# A nanobody against a SnoaL-like protein, change by change

A methionine on a helix of the target, a SnoaL-like domain-containing protein from Actinomycetes, lies within reach of all three binding loops of the nanobody studied here. Every structure below is computed, and every effect on binding comes from how a prediction model scores the interface, with nothing measured.

Target: MGSIRAPSTDGTPKMSNHQLSNRTETVTESPADVVRGLYDALGKGDVPGVLARLAPEVIVDEPNQLPYGGVHQGREVFVQSVLGAMMGYAAVAITDAEVFEGPAGVVGTLTGTLTAHTTGEQYPLTMVEIHQVEDGLVGKIDVYLKNPHDLAAFYARAEAGTR

Starting nanobody: EVQLVESGGGLVQPGGSLTLSCAASGFTFPPVMMAWYRQAPGKKRELVAGILDFGYTTYMDSVKGRFTISRDNAKNSVYLQMNSLRAEDTAVYYCAATRGFFSGDNIYWGQGTLVTVSS

This is the structural model for those sequences.
């Protein structure tokens, strides 16, 4: 039977009209696909697309050590007070993003580099986000950093010019 | 195709003023960040001022109070009002735009406009 028969085992060449209809609805409602769409919109600068994927009263919980740390409520607050603050400190280049769905929610793992606007200092960024998705919208984002104090110190140097 | 077109550079006396303009085209969405950088001979390119699509601004210390950045999202344009110009402000000024929140490696650059501050 093996994988030698076809280029892709899930690339099944035949689909019924019922399967096509169901696949279209299922794909648009998958919790993992919602988070992939959110990450895509963030990368493109599609602010309407970001807002459309977030519940109006989304809760975003950032590491307390950061300048934008703590609990934020509201999708516009998230864009302005969290994402806006990050962009005010540094350019963000994400080089790898993976999305996993499990019992605890939809997990995104993000790897990249921050470059401070004021100093040009670079910081290797690795973070994990756990999303709770309900009714096709992200309702909660819990943000985790391996070394939140190191990132906070990076931001402090970026603001002050160097330390 | 993304294009950034600067204008407004030129020769000006110390204490004078210039307004730089940059029009961006080819973006599907307004760039999350637009900025002005400058590069003097023998120096590395440095951020002068930046502005986010919802109005948050940042300035390098040496230009605070003298330069003002603004943007018009409907025109995808950014402006730099430069007042009280000094000889050390002489540089090629570059418009820059960042597409998204997570796309720092996708910085788009204009070709630059020369500002010369000289007696």
């Amino acid at each position: 039977m093996g994988s030698i028969r076809a280029p892709s085992t899930d690339g099944t060449p035949k689909m019924s009209n019922h399967q096509l209809s169901n696949r279209t609805e299922t794909v648009t409602e998958s919790p993992a696909d919602v988070v992939r769409g959110l990450y895509d919109a963030l990368g493109k600068g599609d602010v309407p697309g970001v807002l459309a994927r977030l519940a109006p009263e989304v809760i975003v919980d950032e590491p307390n050590q950061l300048p934008y740390g703590g609990v934020h409520q509201g999708r516009e607050v998230f864009v302005q007070s969290v994402l806006g603050a990050m962009m005010g400190y540094a350019a963000v280049a994400i080089t790898d993003a993976e999305v996993f769905e499990g019992p605890a929610g939809v997990v995104g793992t993000l790897t990249g580099t921050l470059t401070a606007h004021t100093t040009g200092e670079q910081y290797p960024l690795t973070m994990v986000e756990i999303h709770q998705v309900e009714d096709g919208l992200v309702g909660k984002i819990d943000v985790y950093l391996k070394n939140p104090h190191d990132l906070a110190a990076f931001y402090a140097r970026a603001e002050a010019g160097t330390r | 195709e993304v294009q950034l077109v600067e204008s407004g550079g030129g020769l000006v006396q110390p204490g004078g003023s210039l307004t730089l303009s940059c029009a961006a085209s080819g973006f599907t969405f307004p760039p999350v960040m637009m900025a002005w950088y400058r590069q003097a001979p023998g120096k590395k390119r440095e951020l002068v001022a930046g502005i986010l699509d919802f109005g948050y601004t940042t300035y390098m210390d040496s230009v605070k109070g003298r330069f003002t950045i603004s943007r018009d999202n409907a025109k995808n344009s950014v402006y730099l009002q430069m007042n009280s110009l000094r000889a050390e402000d002489t540089a090629v000024y570059y418009c820059a735009a960042t597409r998204g929140f997570f796309s720092g490696d996708n910085i788009y650059w204009g070709q630059g406009t020369l500002v010369t501050v000289s007696s």

Residues are numbered sequentially along each chain, without an antibody scheme. The methionine is Met87, initially touched by the binder's Val32 in CDR1, Leu52 in CDR2 and Phe101 in CDR3. Each design is made from the best so far, called the parent, and compared with it.

## D53S

The binder's Asp53, in CDR2, only grazes the target's Val47. Does replacing it with serine matter?

The design is superior by the score and becomes the parent. Ser53 grazes Val47 too, so contacts do not explain the gain. Removing a charge beside a hydrophobic residue may help.

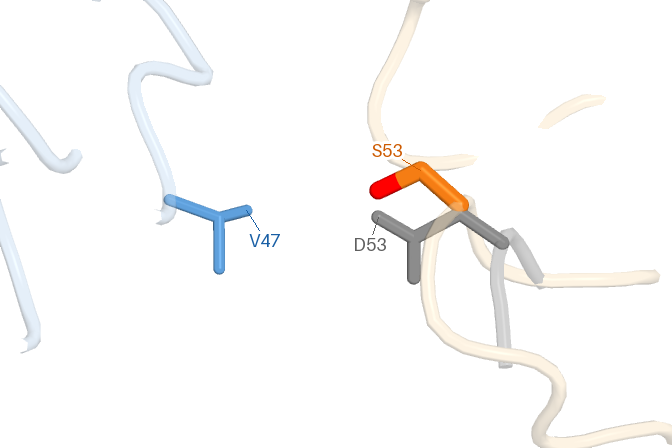
D53S beside target Val47, with the old side chain gray, the new one orange and the target's residues blue. Each close-up shows one of several predicted models, with close polar atoms joined by dashes; the text counts only contacts that most of the models share.

## P30D

In CDR1, Pro30 lightly brushes the target's Gly45. What happens with aspartate here?

The result is far inferior by the score, and proline stays. Asp30 makes the same faint contact. Perhaps proline's ring holds the loop in shape, or the new charge sits poorly near the target's Asp46.

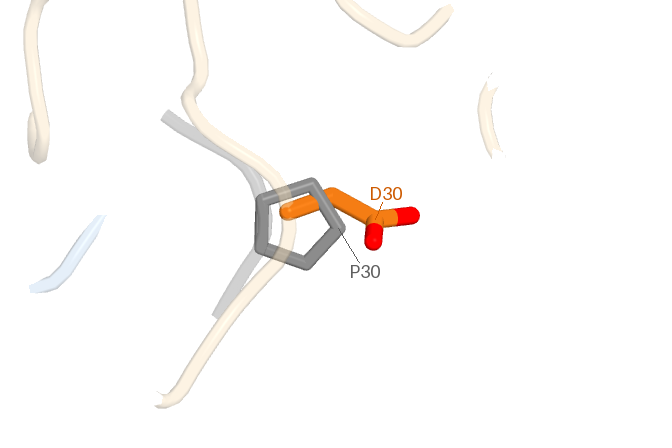
P30D, with no target residue close enough to be drawn.

## F102I

Phe102 of CDR3 rests against the target's Tyr39, Leu42 and Ile94. How does isoleucine compare?

By the score it is superior, and the change is carried forward. Ile102 meets the same three residues, which suggests that this hydrophobic patch does not require an aromatic ring. Why isoleucine comes out ahead is unclear.

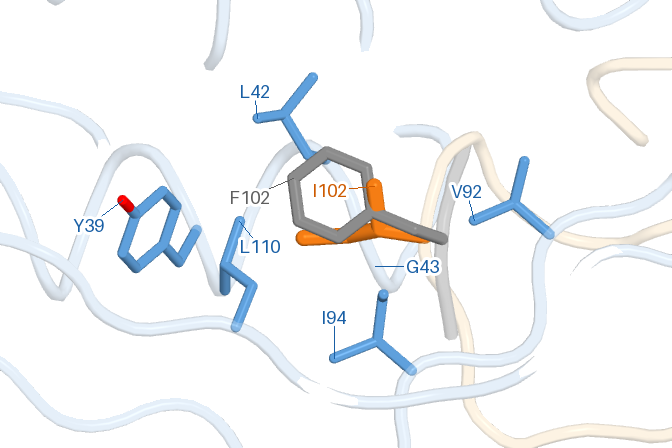
F102I among target Tyr39, Leu42, Val92 and Ile94.

## M33S

Met33 in CDR1 lies against the target's His117. Can a short, polar serine take its place?

This design is far inferior, so methionine remains. Ser33 loses His117 and only skims the target's Met87, while the binder's Asp61 loses its contacts with target Thr162 and Arg163. Methionine's length is probably needed to span the gap.

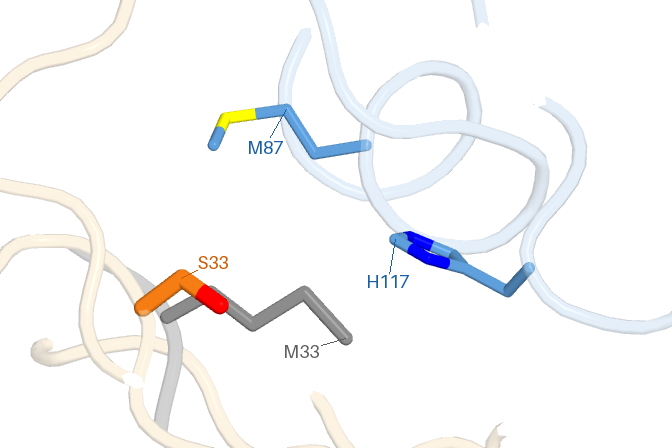
M33S with target Met87 and His117.

## F101W

CDR3's Phe101 sits among the target's Leu42, Val47 and Leu83, with a backbone hydrogen bond to Leu42. What does the larger tryptophan do?

It scores as far inferior and is dropped. Trp101 keeps those contacts and adds target Val79 and Met87, so lost contacts are not the explanation. The double ring may be too bulky to settle comfortably here.

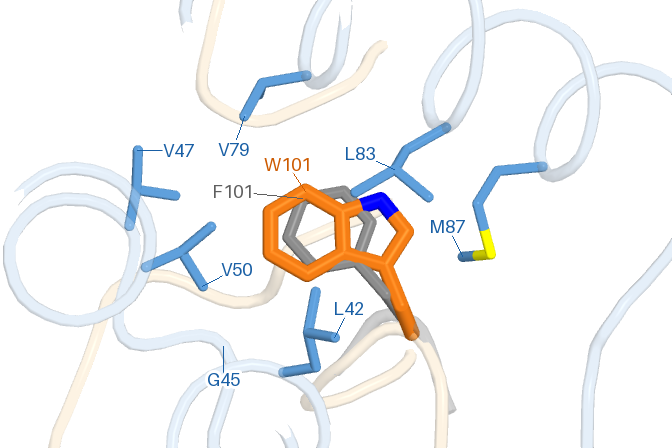
F101W among target Leu42, Val47, Val79, Leu83 and Met87.

## S103V

Ser103 in CDR3 touches the target's Gly43 and shares a backbone hydrogen bond with its Ile94. How does valine fare?

The design is far inferior by the score, and serine is retained. Val103 still touches Gly43, but the bond is gone, and new packing by the binder's Tyr56 and Phe101 does not compensate. A branched side chain plausibly keeps the loop from lying close along the target's strand.

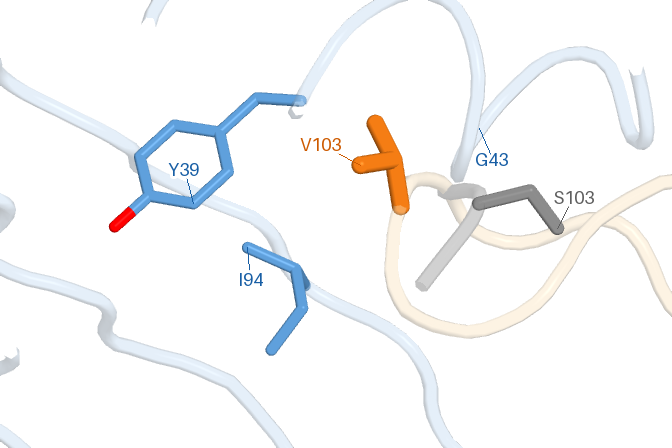
S103V near target Tyr39, Gly43 and Ile94.

## F54Y and I102R

CDR2's Phe54 covers the target's Val79, Gln80 and Gly84, while CDR3's Ile102 meets its Tyr39, Leu42 and Ile94. What if they become tyrosine and arginine?

The pair is far inferior, leaving the parent in place. The prediction no longer places the nanobody reliably. A charge on a hydrophobic patch is a likely problem, but its effect cannot be separated from that of the added hydroxyl.

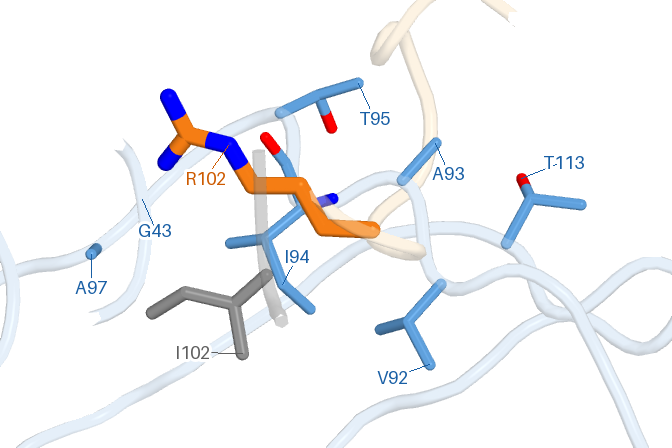
I102R laid onto the parent's pose, near target Gly43, Val92, Ala93 and Ile94.

## F54I

Suppose the binder's Phe54, on target Val79, Gln80 and Gly84, becomes isoleucine. What follows?

The score is about level, and the parent keeps phenylalanine. Ile54 holds Val79 and Gln80 but gives up Gly84, and the binder's Val32 leaves target Gly45. A branched hydrophobic side chain can apparently do much of the ring's work.

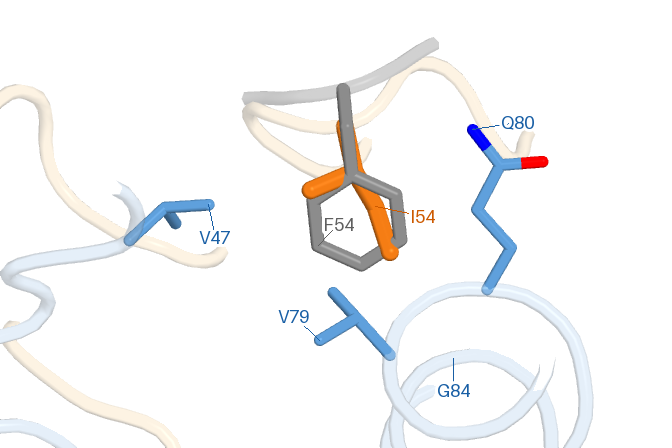
F54I with target Val47, Val79, Gln80 and Gly84.

## F54L and I102D

Again the binder's Phe54 lies on the target helix bearing Val79, and its Ile102 on the patch around Leu42. Will leucine and aspartate suit these places?

Together they are far inferior by the score, and neither is kept. No dependable binding arrangement emerges. Burying a carboxylate against hydrophobic residues should be costly, although the leucine may contribute as well.

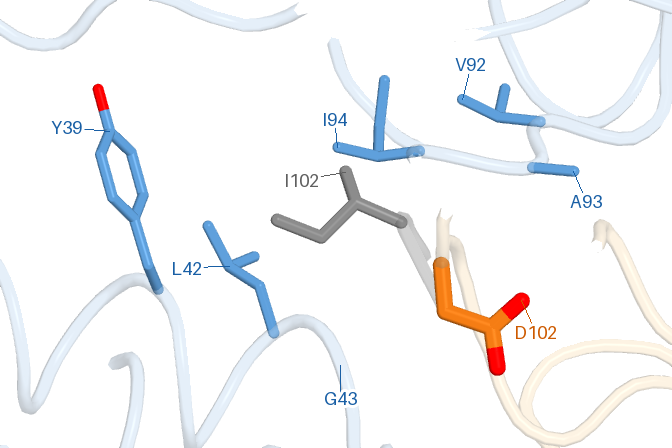
I102D superimposed on the parent's pose, with target Tyr39, Leu42 and Ile94.

## I102F and N106D

In CDR3, Ile102 contacts the target's Tyr39, Leu42 and Ile94, whereas Asn106 has no lasting contact with the target. What comes of restoring phenylalanine at 102 while putting aspartate at 106?

This design is superior by the score and becomes the parent. Phe102 keeps the patch and adds target Gly43 and a backbone hydrogen bond with Ile94. The binder's Ser103 trades its backbone bond with Ile94 for one with target Val92, which also bonds to binder Gly104. Elsewhere, binder Tyr56 gains target Ala85, while binder Tyr37 and Ile107 lose target His117 and Ala91, respectively.

Only N106D distinguishes this design from the earlier D53S parent, so the aspartate appears to help when phenylalanine is present. Since Asp106 makes no stable contact either, it may act through loop shape or overall charge.

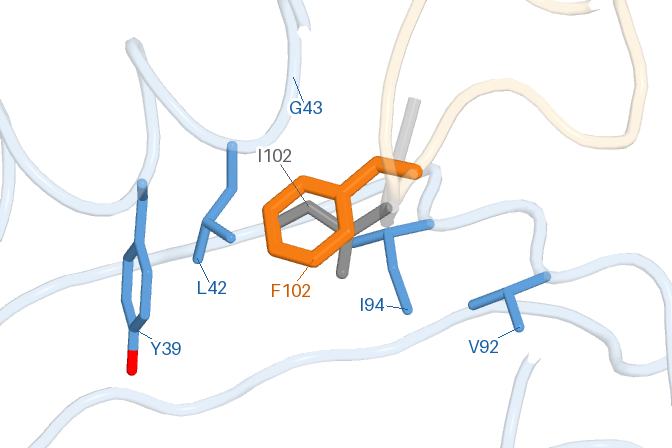
I102F among target Tyr39, Leu42, Gly43, Val92 and Ile94.

## F29E

Phe29 of CDR1 lies across the target's Lys44, Gly45 and Asp46. How is glutamate received beside these charges?

It is inferior by the score, so Phe29 stays. Glu29 finds no steady partner. The ring probably supplies a broad packing surface, and any attraction of glutamate to Lys44 may be offset by Asp46.

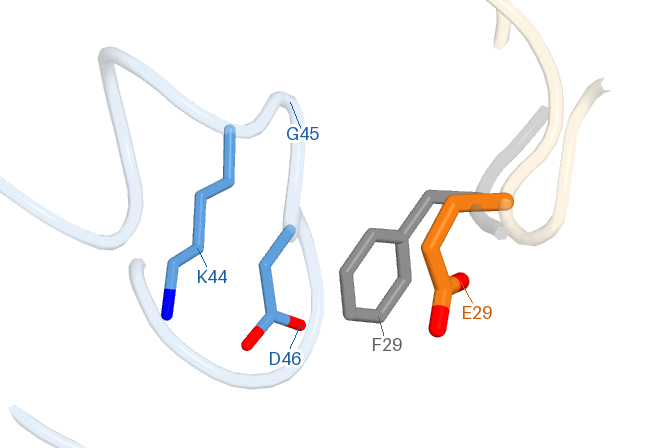
F29E beside target Lys44, Gly45 and Asp46.

## F54L

With the binder's Phe54 still on target Val79, Gln80 and Gly84, what does leucine do by itself?

The design is inferior and is set aside. Leu54 retains Val79 and Gln80 but misses Gly84. Isoleucine loses the same contact without penalty, so the difference may lie in side-chain shape or in the changed parent.

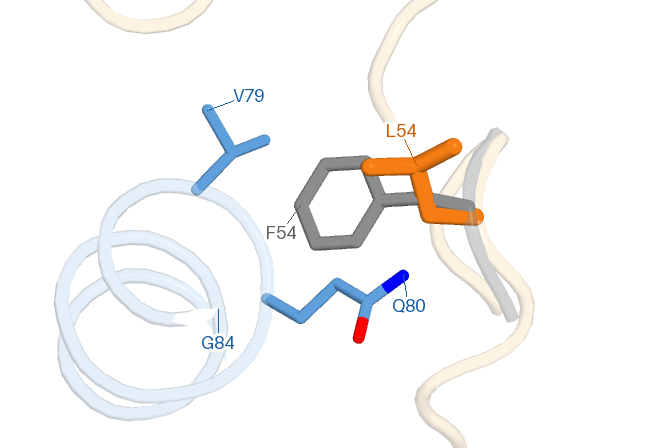
F54L against target Val79, Gln80 and Gly84.

## L52V

Leu52 in CDR2 presses on the target's Gly84 and Met87. Is valine, one carbon shorter, equivalent?

Valine proves inferior by the score, and leucine remains. Val52 touches both residues, but the binder's Phe54 loses Gly84. Leucine may therefore help position the nearby ring as well as filling its own space.

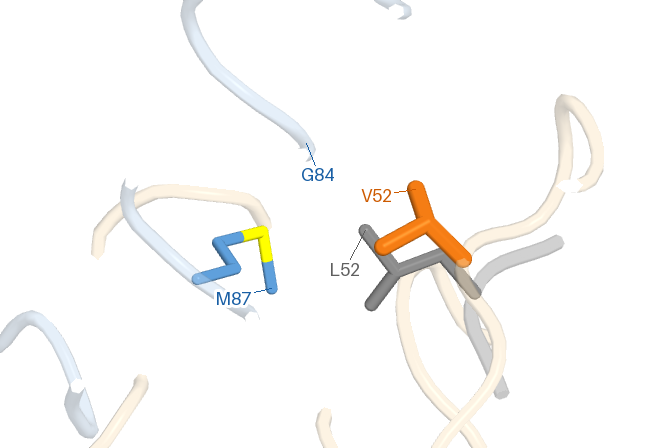
L52V with target Gly84 and Met87.

## F54G

Glycine would remove the side chain with which the binder's Phe54 meets target Val79, Gln80 and Gly84. How does the design respond?

It is far inferior, and the parent stands. The model finds no convincing placement for the nanobody. Lost hydrophobic surface and a floppier CDR2 are both plausible causes.

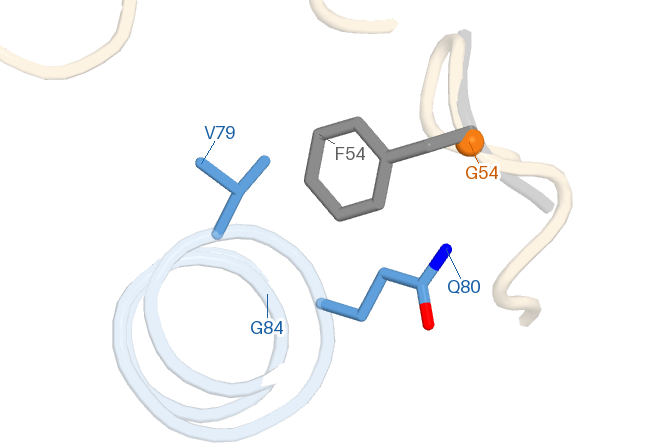
F54G laid onto the parent's pose, by target Val79, Gln80 and Gly84.

## Y56M

Tyr56 of CDR2 leans on the target's Gly84 and Ala85. What does a flexible methionine offer?

The score is essentially unchanged, and tyrosine stays. Met56 keeps Gly84 and exchanges Ala85 for Gln80, suggesting that this part of the helix can be covered in more than one way.

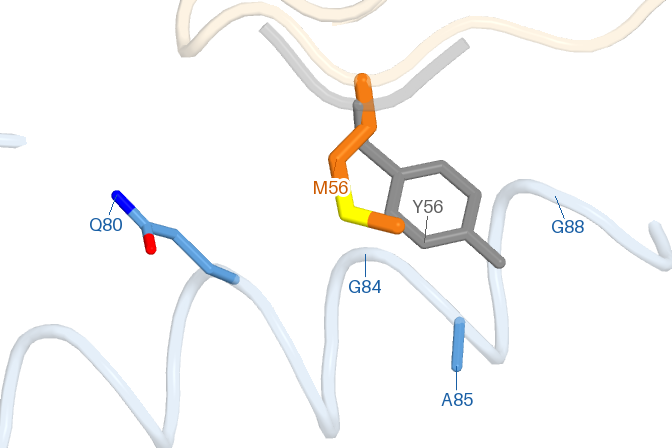
Y56M along target Gln80, Gly84, Ala85 and Gly88.

## Y56N and F101I

The binder's Tyr56 touches target Gly84 and Ala85, and its Phe101 nestles among target Leu42, Val47, Leu83 and Met87. What if they shrink to asparagine and isoleucine?

By the score the combination is inferior, and it is not adopted. Asn56 keeps Gly84 and hydrogen-bonds to the backbone of target Gln80, while Ile101 keeps the backbone bond to Leu42 but loses Val47. The binder's Phe54 rearranges its contacts, and its Phe102 loses Gly43 and the bond to Ile94. Isoleucine may underfill the pocket, though neither change is tested alone.

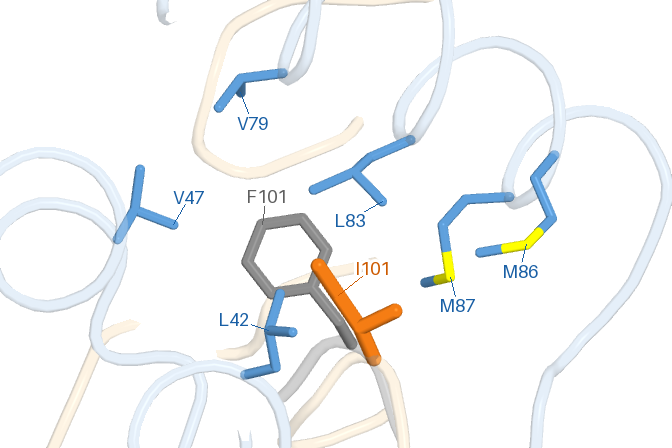
F101I among target Leu42, Val47, Leu83 and Met87.

## F101S

Can serine stand in for the binder's Phe101 among target Leu42, Val47, Leu83 and Met87?

The design is far inferior by the score, so phenylalanine is kept. The predicted complex is too uncertain to assign contacts. A small polar group presumably leaves the hydrophobic pocket empty, and alongside the tryptophan result this points to a preferred size.

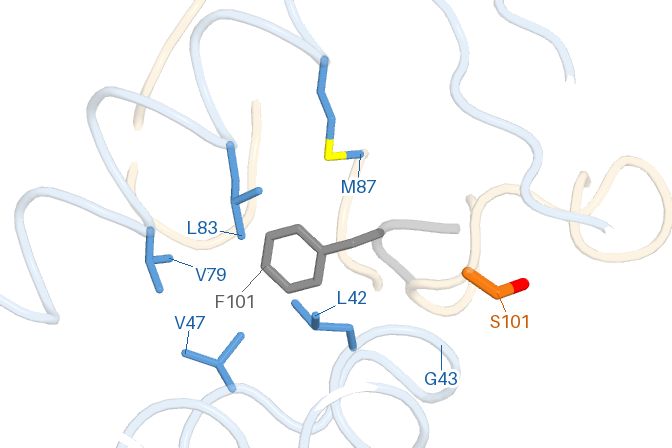
F101S overlaid on the parent's pose, with target Leu42, Val47, Leu83 and Met87.

## G100N

Gly100 in CDR3 passes lightly over the target's Leu42, Gly43, Lys44, Gly45 and Met87. What happens when asparagine adds a side chain there?

The outcome is far inferior, and glycine remains. The nanobody has no well-defined position in the prediction. There may be no room for a side chain, or the loop may need backbone angles that glycine adopts most easily.

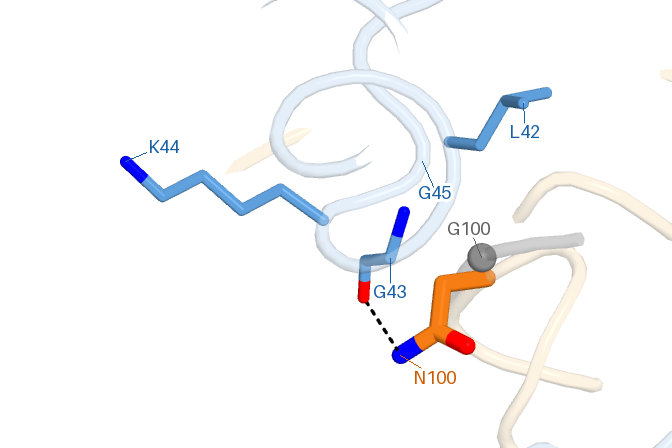
G100N near target Leu42, Gly43, Lys44 and Gly45.

## The final design and what the target wants

The best design is the one produced by I102F and N106D. It differs from the start only by D53S and N106D, is far superior to it by the score, and has a confidently predicted interface.

Final nanobody: EVQLVESGGGLVQPGGSLTLSCAASGFTFPPVMMAWYRQAPGKKRELVAGILSFGYTTYMDSVKGRFTISRDNAKNSVYLQMNSLRAEDTAVYYCAATRGFFSGDDIYWGQGTLVTVSS

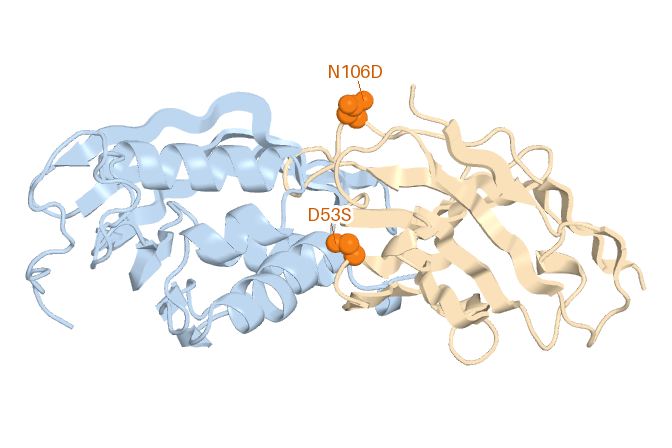
The whole final complex, with the target pale blue, the binder pale orange and the changed side chains, Ser53 and Asp106, as orange spheres.

The predictions favor a CDR3 that places Phe101 among the target's Leu42, Val47, Leu83 and Met87, and a hydrophobic residue at 102, phenylalanine or isoleucine, on target Tyr39, Leu42 and Ile94. Small binder residues flank this pair: Gly100 passes close to the target, and Ser103 and Gly104 bond through their backbones to its Val92.

In CDR2, the predictions favor Leu52 and a large hydrophobic side chain at 54, with phenylalanine unsurpassed, along the target helix from Val79 to Met87. Position 56 accepts tyrosine or methionine. In CDR1, they favor Phe29 over the target's Lys44 to Asp46, proline at 30, and Met33 reaching target His117. Serine at 53 and aspartate at 106 improve predicted binding with little or no direct contact.

The predictions disfavor tryptophan or serine at binder position 101, bulkier residues at 100 or 103, shortening at 33 or 52, leucine or glycine at 54, and acidic residues at 29 or 30. Charge at 102 also looks unfavorable, though that evidence comes only from paired changes.